Q: What is the target, and where is the site?

A: It is a DUF3630 family protein from an unclassified Okeania, possibly just one domain. The site consists mostly of strands, with some loops.

Q: The target sequence is: MTQQQIATSPGLLEQLQELLQHPDFGFDVEIEQLTGATIYTFDTERSNFDLILESQSAILMQYYFIPSPDGEIDYWDVEFKKAHQIESVQKFLDLIK

The starting antibody Fv is: VH: QVQLQQPGTDLVKPGASVKLSCKASGYTFTRYFMHWVKQRPGQGLEWIGNILPGDDDINQNEKFKNKATLTVDKSSSTAYMHLSSLTSEDSAVYYCAILRKRKSYWGQGTTLTVSS VL: DIVMTQSQKFMSTSVGDRVSVTCKASQNVYLYLAWYQQKPGQSPKALIYSTSVRASGVPDRFTGSGSGTDFTLTISDVQSEDLTEYFCEQHFSEVRTFGGGTKLEIK

Folding the sequences together gives this model.
């Protein structure tokens, strides 16, 4: 029973969930629950992202937008989309930089 | 305020080519993808592709790879679609559109008729 | 390509009714589904984005639901101006694809 009482490191999906909800993540995250999937939505300086987490997969959908010329960001959803399979926390962090 | 202006009709002969235009105003032309969509009578809508006028970022439905060529003229804020080797299957309404995650703006469409 | 199927090409309804238009995707598109309305001689108008989010200015009698492969547009309290054509569209894949359309007609 001692091995069952020792917390194991969380898997990739659990690590991503913890990261996205952590106060130090640095972006405001909207969460949408679907049957069999959770979607985490957040904006960075240059992109809008949806991270789709299922039991066996993590897909990052990337949408682009361009800030206003006057230095104010006029948020328009520019529909050029790229889908990334996420195999590690580091890959996720590298893509959202 | 965003406006996409397209000519209403165009009549062409089989085997010819045509260059459809879409003049944009009311926004910064180079910052947003321009999409093209085909609608045949009694059939649904087909996405042809898009182009980002500020660079060479073109994404296109493979079905239209050898039929349609997307270009822009940044100085006139006009997007173009060149259709080649026209057949009756190309008779359709062609829309230019800005398709956003939460907004869309559509031209009124150009009705292309390919007939001898 | 992801095939979008609207199995009912025509549906009969009356003003004041509730009607549901269905759309099925050939593979999982998650929530990346939009609904468009198109009146004769006009360009398409977006009604619903992201499965259930109403576009600006769209009345609350239009609701979207579903996820994955099965999606529904519900129109409650149908008005005469609603008796027109509706298309679903997926934008999960690189190639956007549309349903074949459903025309709502007076009963």
């Amino acid at each position: 029973m001692t091995q069952q009482q020792i917390a194991t490191s969380p898997g990739l999906l659990e690590q991503l969930q913890e990261l996205l909800q952590h106060p130090d993540f640095g972006f405001d995250v909207e969460i949408e629950q679907l049957t069999g999937a959770t979607i985490y939505t957040f904006d960075t300086e240059r992109s809008n992202f949806d991270l789709i987490l299922e039991s066996q997969s993590a897909i990052l959908m990337q949408y682009y937008f361009i800030p206003s010329p006057d230095g104010e960001i006029d948020y328009w959803d520019v529909e050029f989309k790229k889908a990334h399979q996420i195999e590690s926390v580091q890959k996720f962090l590298d893509l959202i930089k | 305020q965003v406006q996409l202006q397209q000519p209403g009709t165009d009549l062409v002969k089989p085997g010819a080519s045509v260059k459809l235009s879409c003049k944009a105003s009311g926004y910064t032309f180079t910052r947003y993808f321009m999409h093209w969509v085909k609608q045949r009578p009694g059939q649904g809508l087909e996405w042809i592709g898009n182009i980002l006028p500020g660079d060479d970022d073109i994404n296109q439905n493979e079905k239209f790879k050898n039929k349609a060529t997307l270009t822009v003229d940044k100085s006139s804020s006009t997007a173009y679609m060149h259709l080649s080797s026209l057949t009756s299957e190309d008779s359709a309404v062609y829309y230019c559109a800005i398709l956003r995650k939460r907004k869309s703006y559509w031209g009124q469409g150009t009705t292309l008729t390919v007939s001898s | 390509d992801i095939v979008m199927t609207q199995s009912q090409k025509f549906m009969s309804t009356s003003v004041g009714d509730r009607v549901s238009v269905t759309c099925k995707a050939s593979q999982n598109v998650y929530l990346y589904l939009a609904w468009y309305q198109q009146k004769p001689g006009q360009s398409p108008k977006a009604l619903i984005y992201s499965t259930s989010v109403r576009a600006s200015g769209v009345p609350d009698r239009f609701t979207g639901s579903g996820s994955g492969t099965d999606f529904t547009l519900t129109i409650s309290d149908v008005q005469s101006e609603d008796l027109t054509e509706y298309f679903c569209e997926q934008h999960f894949s690189e190639v956007r694809t549309f349903g074949g359309g459903t025309k709502l007609e007076i009963k």

How should I read the results?

A: All structures and binding effects are computed and would need experimental confirmation. H: and L: mark the antibody's heavy and light chains, each numbered sequentially; unprefixed residues are the target's.

Q: Does the variant with H:N59Y and H:R102M hold the target more tightly?

A: Its predicted grip stays similar, so the start remains the working design. H:Tyr59 only grazes Glu79 and Lys81, while in CDR-H3, H:Met102 trades a faint Asp77 contact for packing against Trp76.

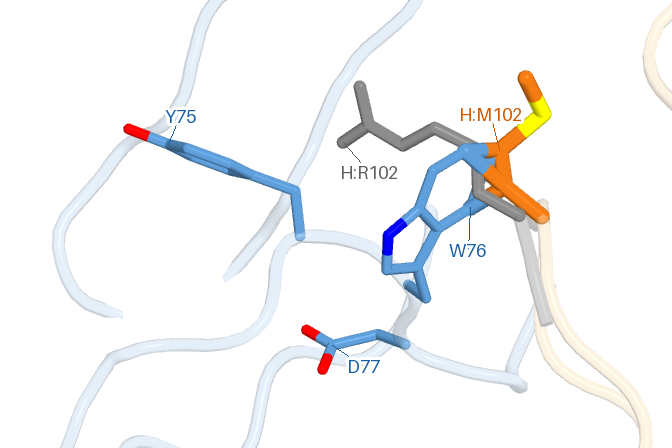
H:R102M near Trp76 and Asp77, with the old side chain gray, the new orange and target residues blue. In every panel, a dashed line is a polar contact in that particular model; a bond that most other predictions lack is treated as absent in the text.

Q: Do H:R100V and L:R96Y leave less affinity?

A: No, predicted affinity is about the same, and neither is kept. H:Val100 gives up Asp77 packing, CDR-L3 loses its Glu79 salt bridge, and the pose shifts. The contacts don't explain why this is tolerated.

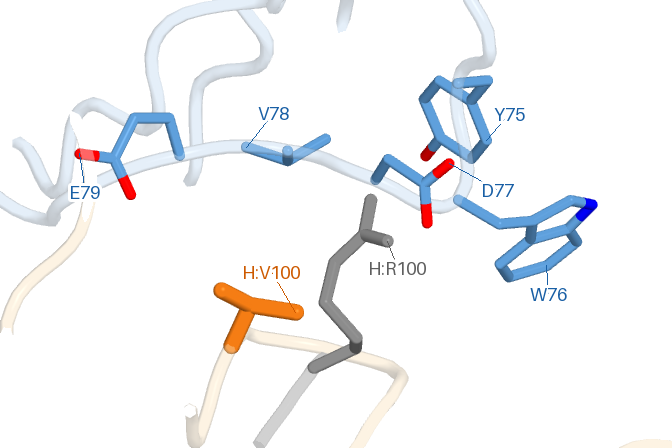
H:R100V near Asp77, Val78 and Glu79.

Q: Does binding go down with H:L99Y and H:Y105L?

A: Yes, predicted binding falls. The original CDR-H3 residues made little contact, and the variant cannot be placed reliably, so the cause is unclear.

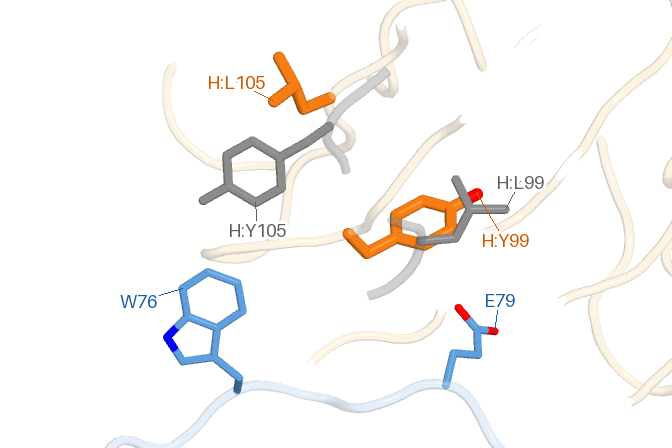
H:L99Y and H:Y105L near Trp76 and Glu79, with the variant laid onto the earlier pose.

Q: What consequence do H:R100L and H:Y105M have?

A: Predicted binding strengthens, and this becomes the working design. H:Leu100 keeps arginine's Asp77 contact and adds Val78, plausibly a good match for a nonpolar side chain. H:Met105 makes no lasting contact, though its contribution cannot be excluded. Elsewhere, L:Tyr30 gains Leu34.

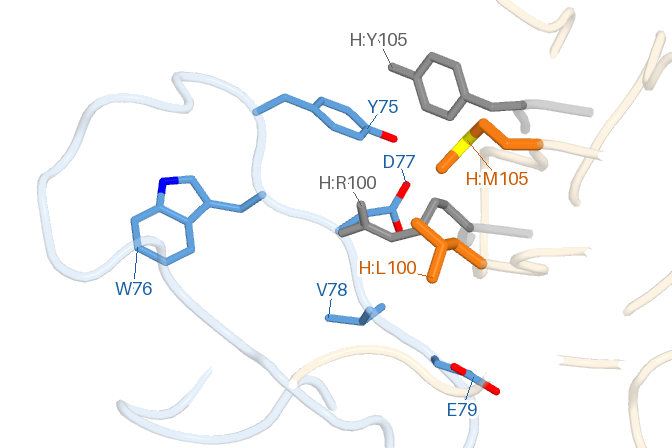
H:R100L and H:Y105M near Asp77 and Val78.

Q: Do H:R31V and L:Y30R tighten the hold?

A: No, the modelled grip loosens. H:Val31 still meets Ile66. In CDR-L1, L:Arg30 turns a hydrogen bond with Glu54 into a salt bridge but loses Leu34 and Ala37, suggesting that charge cannot replace the ring's coverage.

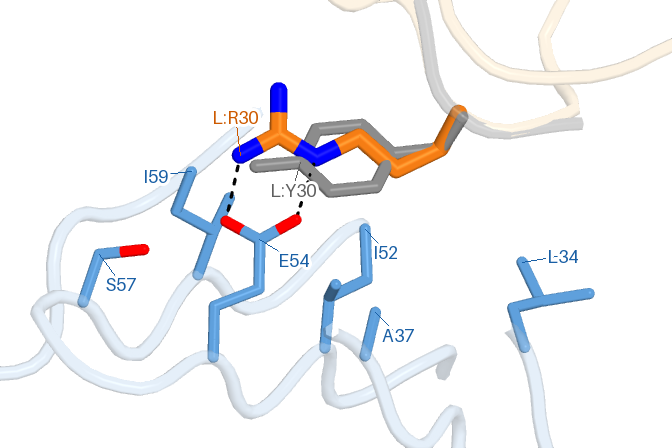
L:Y30R near Leu34, Ala37, Ile52 and Glu54.

Q: Is less affinity retained with H:H35N and L:Y32T?

A: Yes, less is predicted. H:Asn35 preserves the hydrogen bond to Glu79, but the short L:Thr32 loses Asp50 and Ile52, keeping only Met61. The pose shifts, and L:Tyr30 leaves its nonpolar patch.

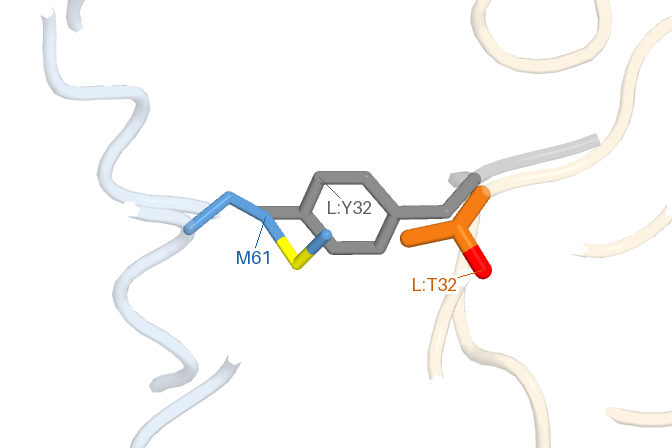
L:Y32T near Met61, with the old binder laid onto the new pose.

Q: Does binding drop with H:Y32V and H:K101V?

A: No, it is predicted to rise, giving a new working design. H:Val32 stays peripheral. H:Val101 gives up lysine's Asn48 hydrogen bond and Asp50 salt bridge, but keeps Tyr63 and the backbone bond to Val78, which it now also rests against. H:Leu100 gains Ile66. Nonpolar fit may outweigh the lost polar contacts.

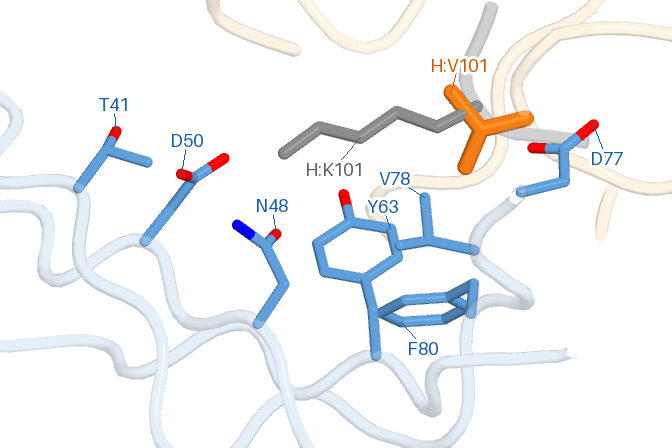
H:K101V near Asn48, Asp50, Tyr63 and Val78.

Q: What follows from H:V32Y and H:K103N?

A: Computed binding weakens. The restored H:Tyr32 meets Ile66 and hydrogen-bonds to the Pro67 backbone. However, H:Asn103 loses the Ser68 hydrogen bond and Asp70 salt bridge, suggesting that this acidic loop prefers a positive partner.

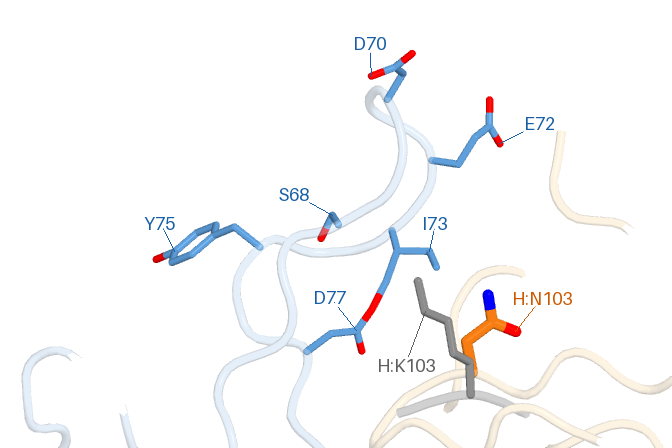
H:K103N near Ser68, Asp70 and Ile73.

Q: Is the hold tighter with H:K103R and H:M105Y?

A: The predicted grip is similar, so neither is adopted. H:Arg103 keeps the charge, pairing with Asp70 and Asp77 while losing Ser68. H:Tyr105 lies against Pro69, as methionine did.

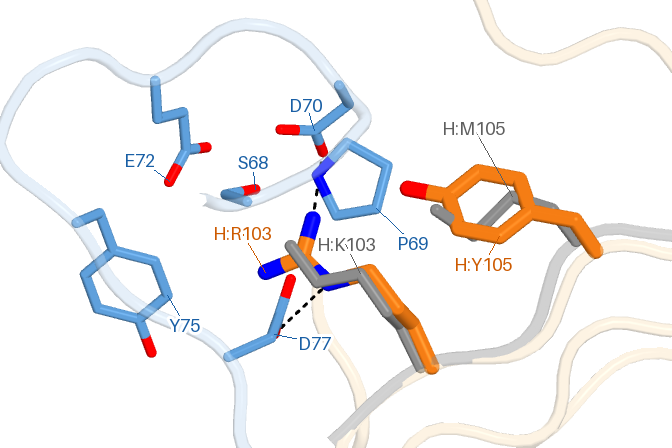
H:K103R and H:M105Y near Pro69, Asp70 and Asp77.

Q: Do H:M105K and L:F92W cost affinity?

A: Yes, predicted affinity falls sharply. H:Lys105 loses Pro69, and H:Leu100 loses Ile66. In CDR-L3, L:Trp92 adds Ile52 to Ile59 and Met61, so a broader contact does not guarantee a gain. Either mutation could be responsible.

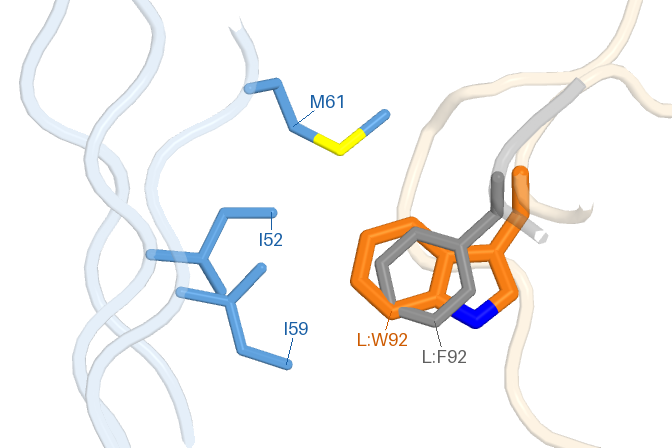
L:F92W near Ile52, Ile59 and Met61.

Q: Does binding decline with L:Y30R and L:F92L?

A: Yes, steeply in the prediction. L:Arg30 pairs with Glu54 but abandons Leu34, Ala37 and Ile52, while L:Leu92 loses Ile59. Removing both rings probably leaves this hydrophobic surface poorly covered.

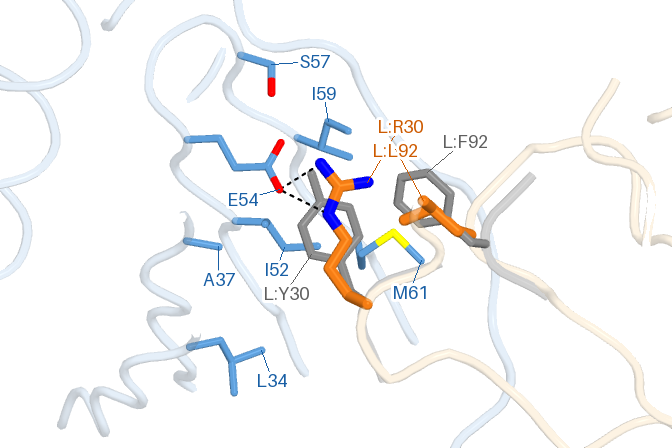
L:Y30R and L:F92L near Ile52, Glu54, Ile59 and Met61.

Q: What effect do H:K103R and L:L31K have?

A: Predicted binding improves, and both enter the working design. H:Arg103 leaves Ser68 and Asp70 to pair with Asp77, lie against Trp76 and hydrogen-bond to its backbone. In CDR-L1, L:Lys31 trades Leu34 for Ile39 and forms salt bridges with Glu32 and Asp50. The earlier neutral result with H:K103R hints that lysine matters, but neither mutation is tested alone.

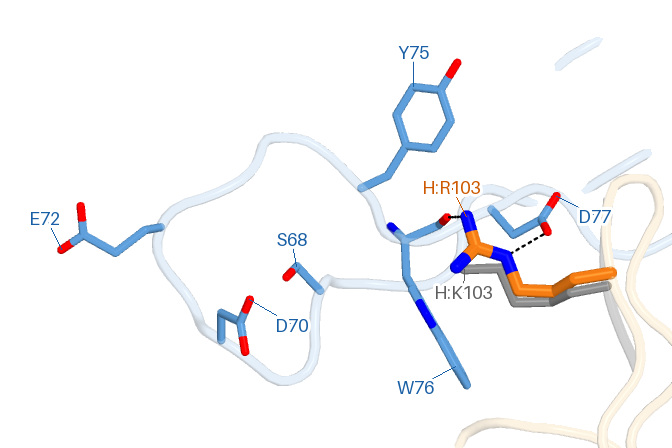
H:K103R near Asp70, Trp76 and Asp77.

Q: Do H:L52N and H:R102N grip more firmly?

A: No, the computed grip slackens. CDR-H2 loses a faint Lys81 contact. H:Asn102 hydrogen-bonds to the Trp76 backbone but forfeits arginine's Asp77 contacts, including a salt bridge. Methionine was tolerated here before that bridge appeared, so the charge's value may depend on context.

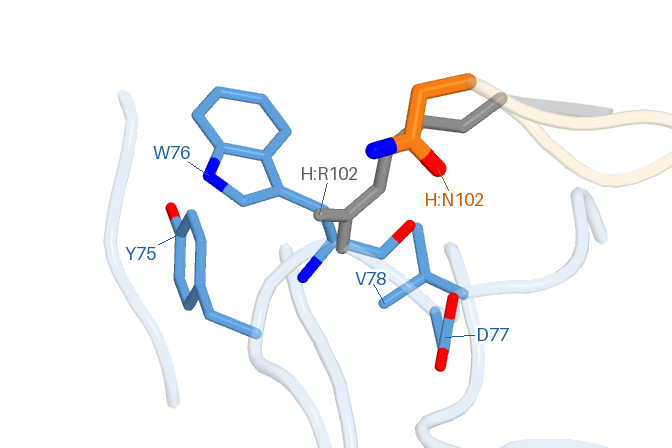
H:R102N near Trp76 and Asp77.

Q: Is affinity lower with L:Y30Q and L:K31R?

A: Yes, it is predicted to be far lower. L:Gln30 keeps Ile52 and the Glu54 hydrogen bond but loses Leu34 and Ala37. L:Arg31 keeps the salt bridges but loses Ile39. The polar links survive, which points to lost packing.

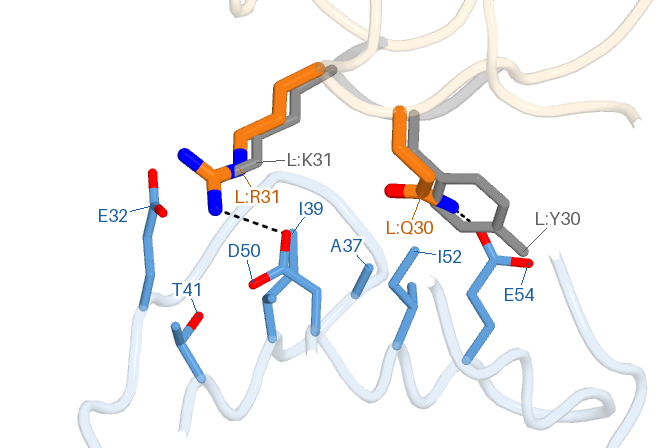
L:Y30Q and L:K31R near Glu32, Ile39, Asp50 and Glu54.

Q: Does binding fall with H:V32A and L:H91Y?

A: Yes, modelled binding falls greatly. H:Ala32 no longer reaches Ile66. In CDR-L3, L:Tyr91 loses histidine's Tyr63 hydrogen bond and Phe80 packing, perhaps because the larger ring fits poorly. The H:Arg103 salt bridge also disappears.

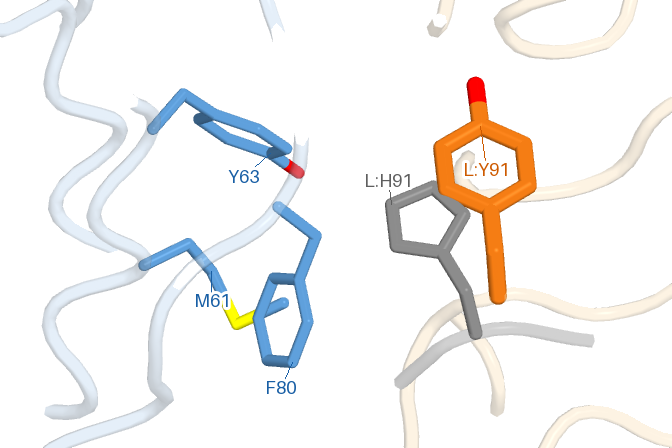
L:H91Y near Met61, Tyr63 and Phe80.

Q: What do H:L100F and H:V101A do?

A: They weaken predicted binding. H:Phe100 reaches the same residues as leucine, gaining no partner for its bulk. H:Ala101 keeps Val78 but loses Tyr63, probably because it is too short.

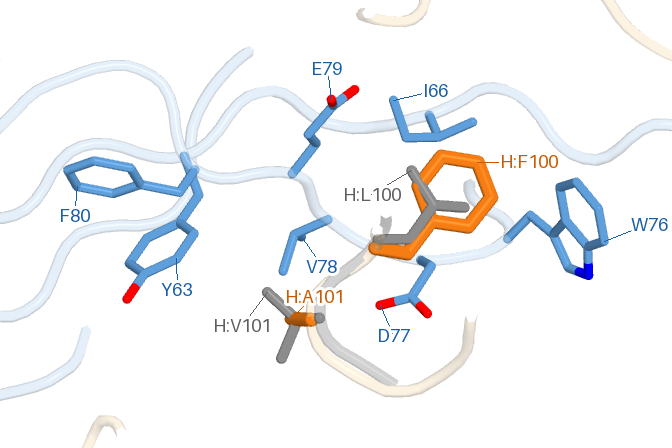
H:L100F and H:V101A near Tyr63, Ile66, Trp76 and Val78.

Q: Do H:L100V and L:Y32W hold on more tightly?

A: No, the predicted grip is much looser. The shorter H:Val100 loses Trp76 and Glu79. L:Trp32 gains Ile39 and hydrogen-bonds to Tyr63 instead of Asp50, while L:His91 loses Tyr63 and Phe80. The bulkier ring may displace it.

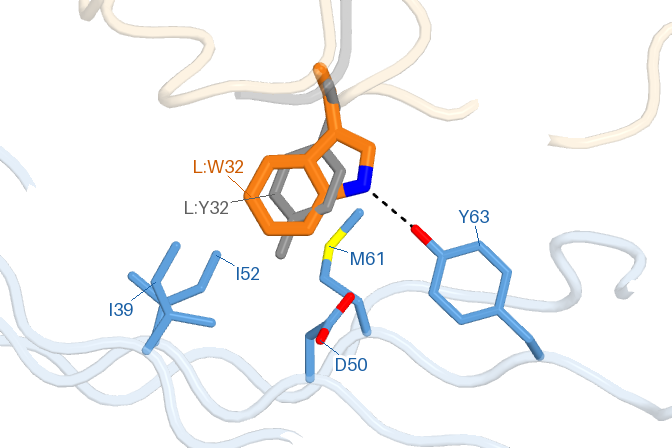
L:Y32W near Ile39, Asp50 and Tyr63.

Q: Which design is best overall?

A: The one carrying H:Y32V, H:R100L, H:K101V, H:K103R, H:Y105M and L:L31K. It is predicted to bind far better than the start, with a confidently modelled interface.

Its sequence is: VH: QVQLQQPGTDLVKPGASVKLSCKASGYTFTRVFMHWVKQRPGQGLEWIGNILPGDDDINQNEKFKNKATLTVDKSSSTAYMHLSSLTSEDSAVYYCAILLVRRSMWGQGTTLTVSS VL: DIVMTQSQKFMSTSVGDRVSVTCKASQNVYKYLAWYQQKPGQSPKALIYSTSVRASGVPDRFTGSGSGTDFTLTISDVQSEDLTEYFCEQHFSEVRTFGGGTKLEIK

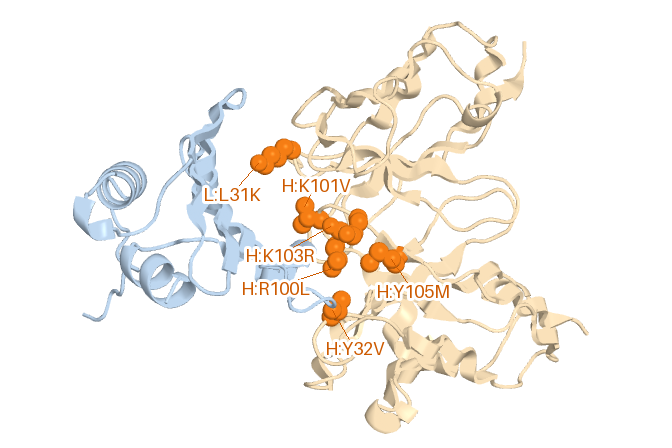
The final complex, with the target pale blue, the binder pale orange and side chains that differ from the start as orange spheres.

Q: What does this target want from a binder?

A: The predictions favor close nonpolar packing flanked by positive charges, though paired mutations make individual preferences tentative. In CDR-H3, they favor medium aliphatic side chains: H:Leu100 against Ile66 and Trp76, and H:Val101 against Tyr63 and Val78, with its backbone bonded to the target's strand. H:Phe33 lies against Glu79 and Lys81.

On the light chain, they favor rings of the original size. L:Tyr30, L:Tyr32 and L:Phe92 cover the surface around Leu34, Ile52, Ile59 and Met61, the tyrosines also hydrogen-bond to Glu54 and Asp50, and L:His91 meets Tyr63 and Phe80.

Positive charges appear to suit the acidic spots, with L:Lys31 facing Glu32 and Asp50, and H:Arg102 and H:Arg103 facing Asp77. The predictions argue against replacing L:Tyr30 with a flexible polar residue, enlarging or removing the other light-chain rings, shrinking H:Val101, or putting asparagine in place of those CDR-H3 charges.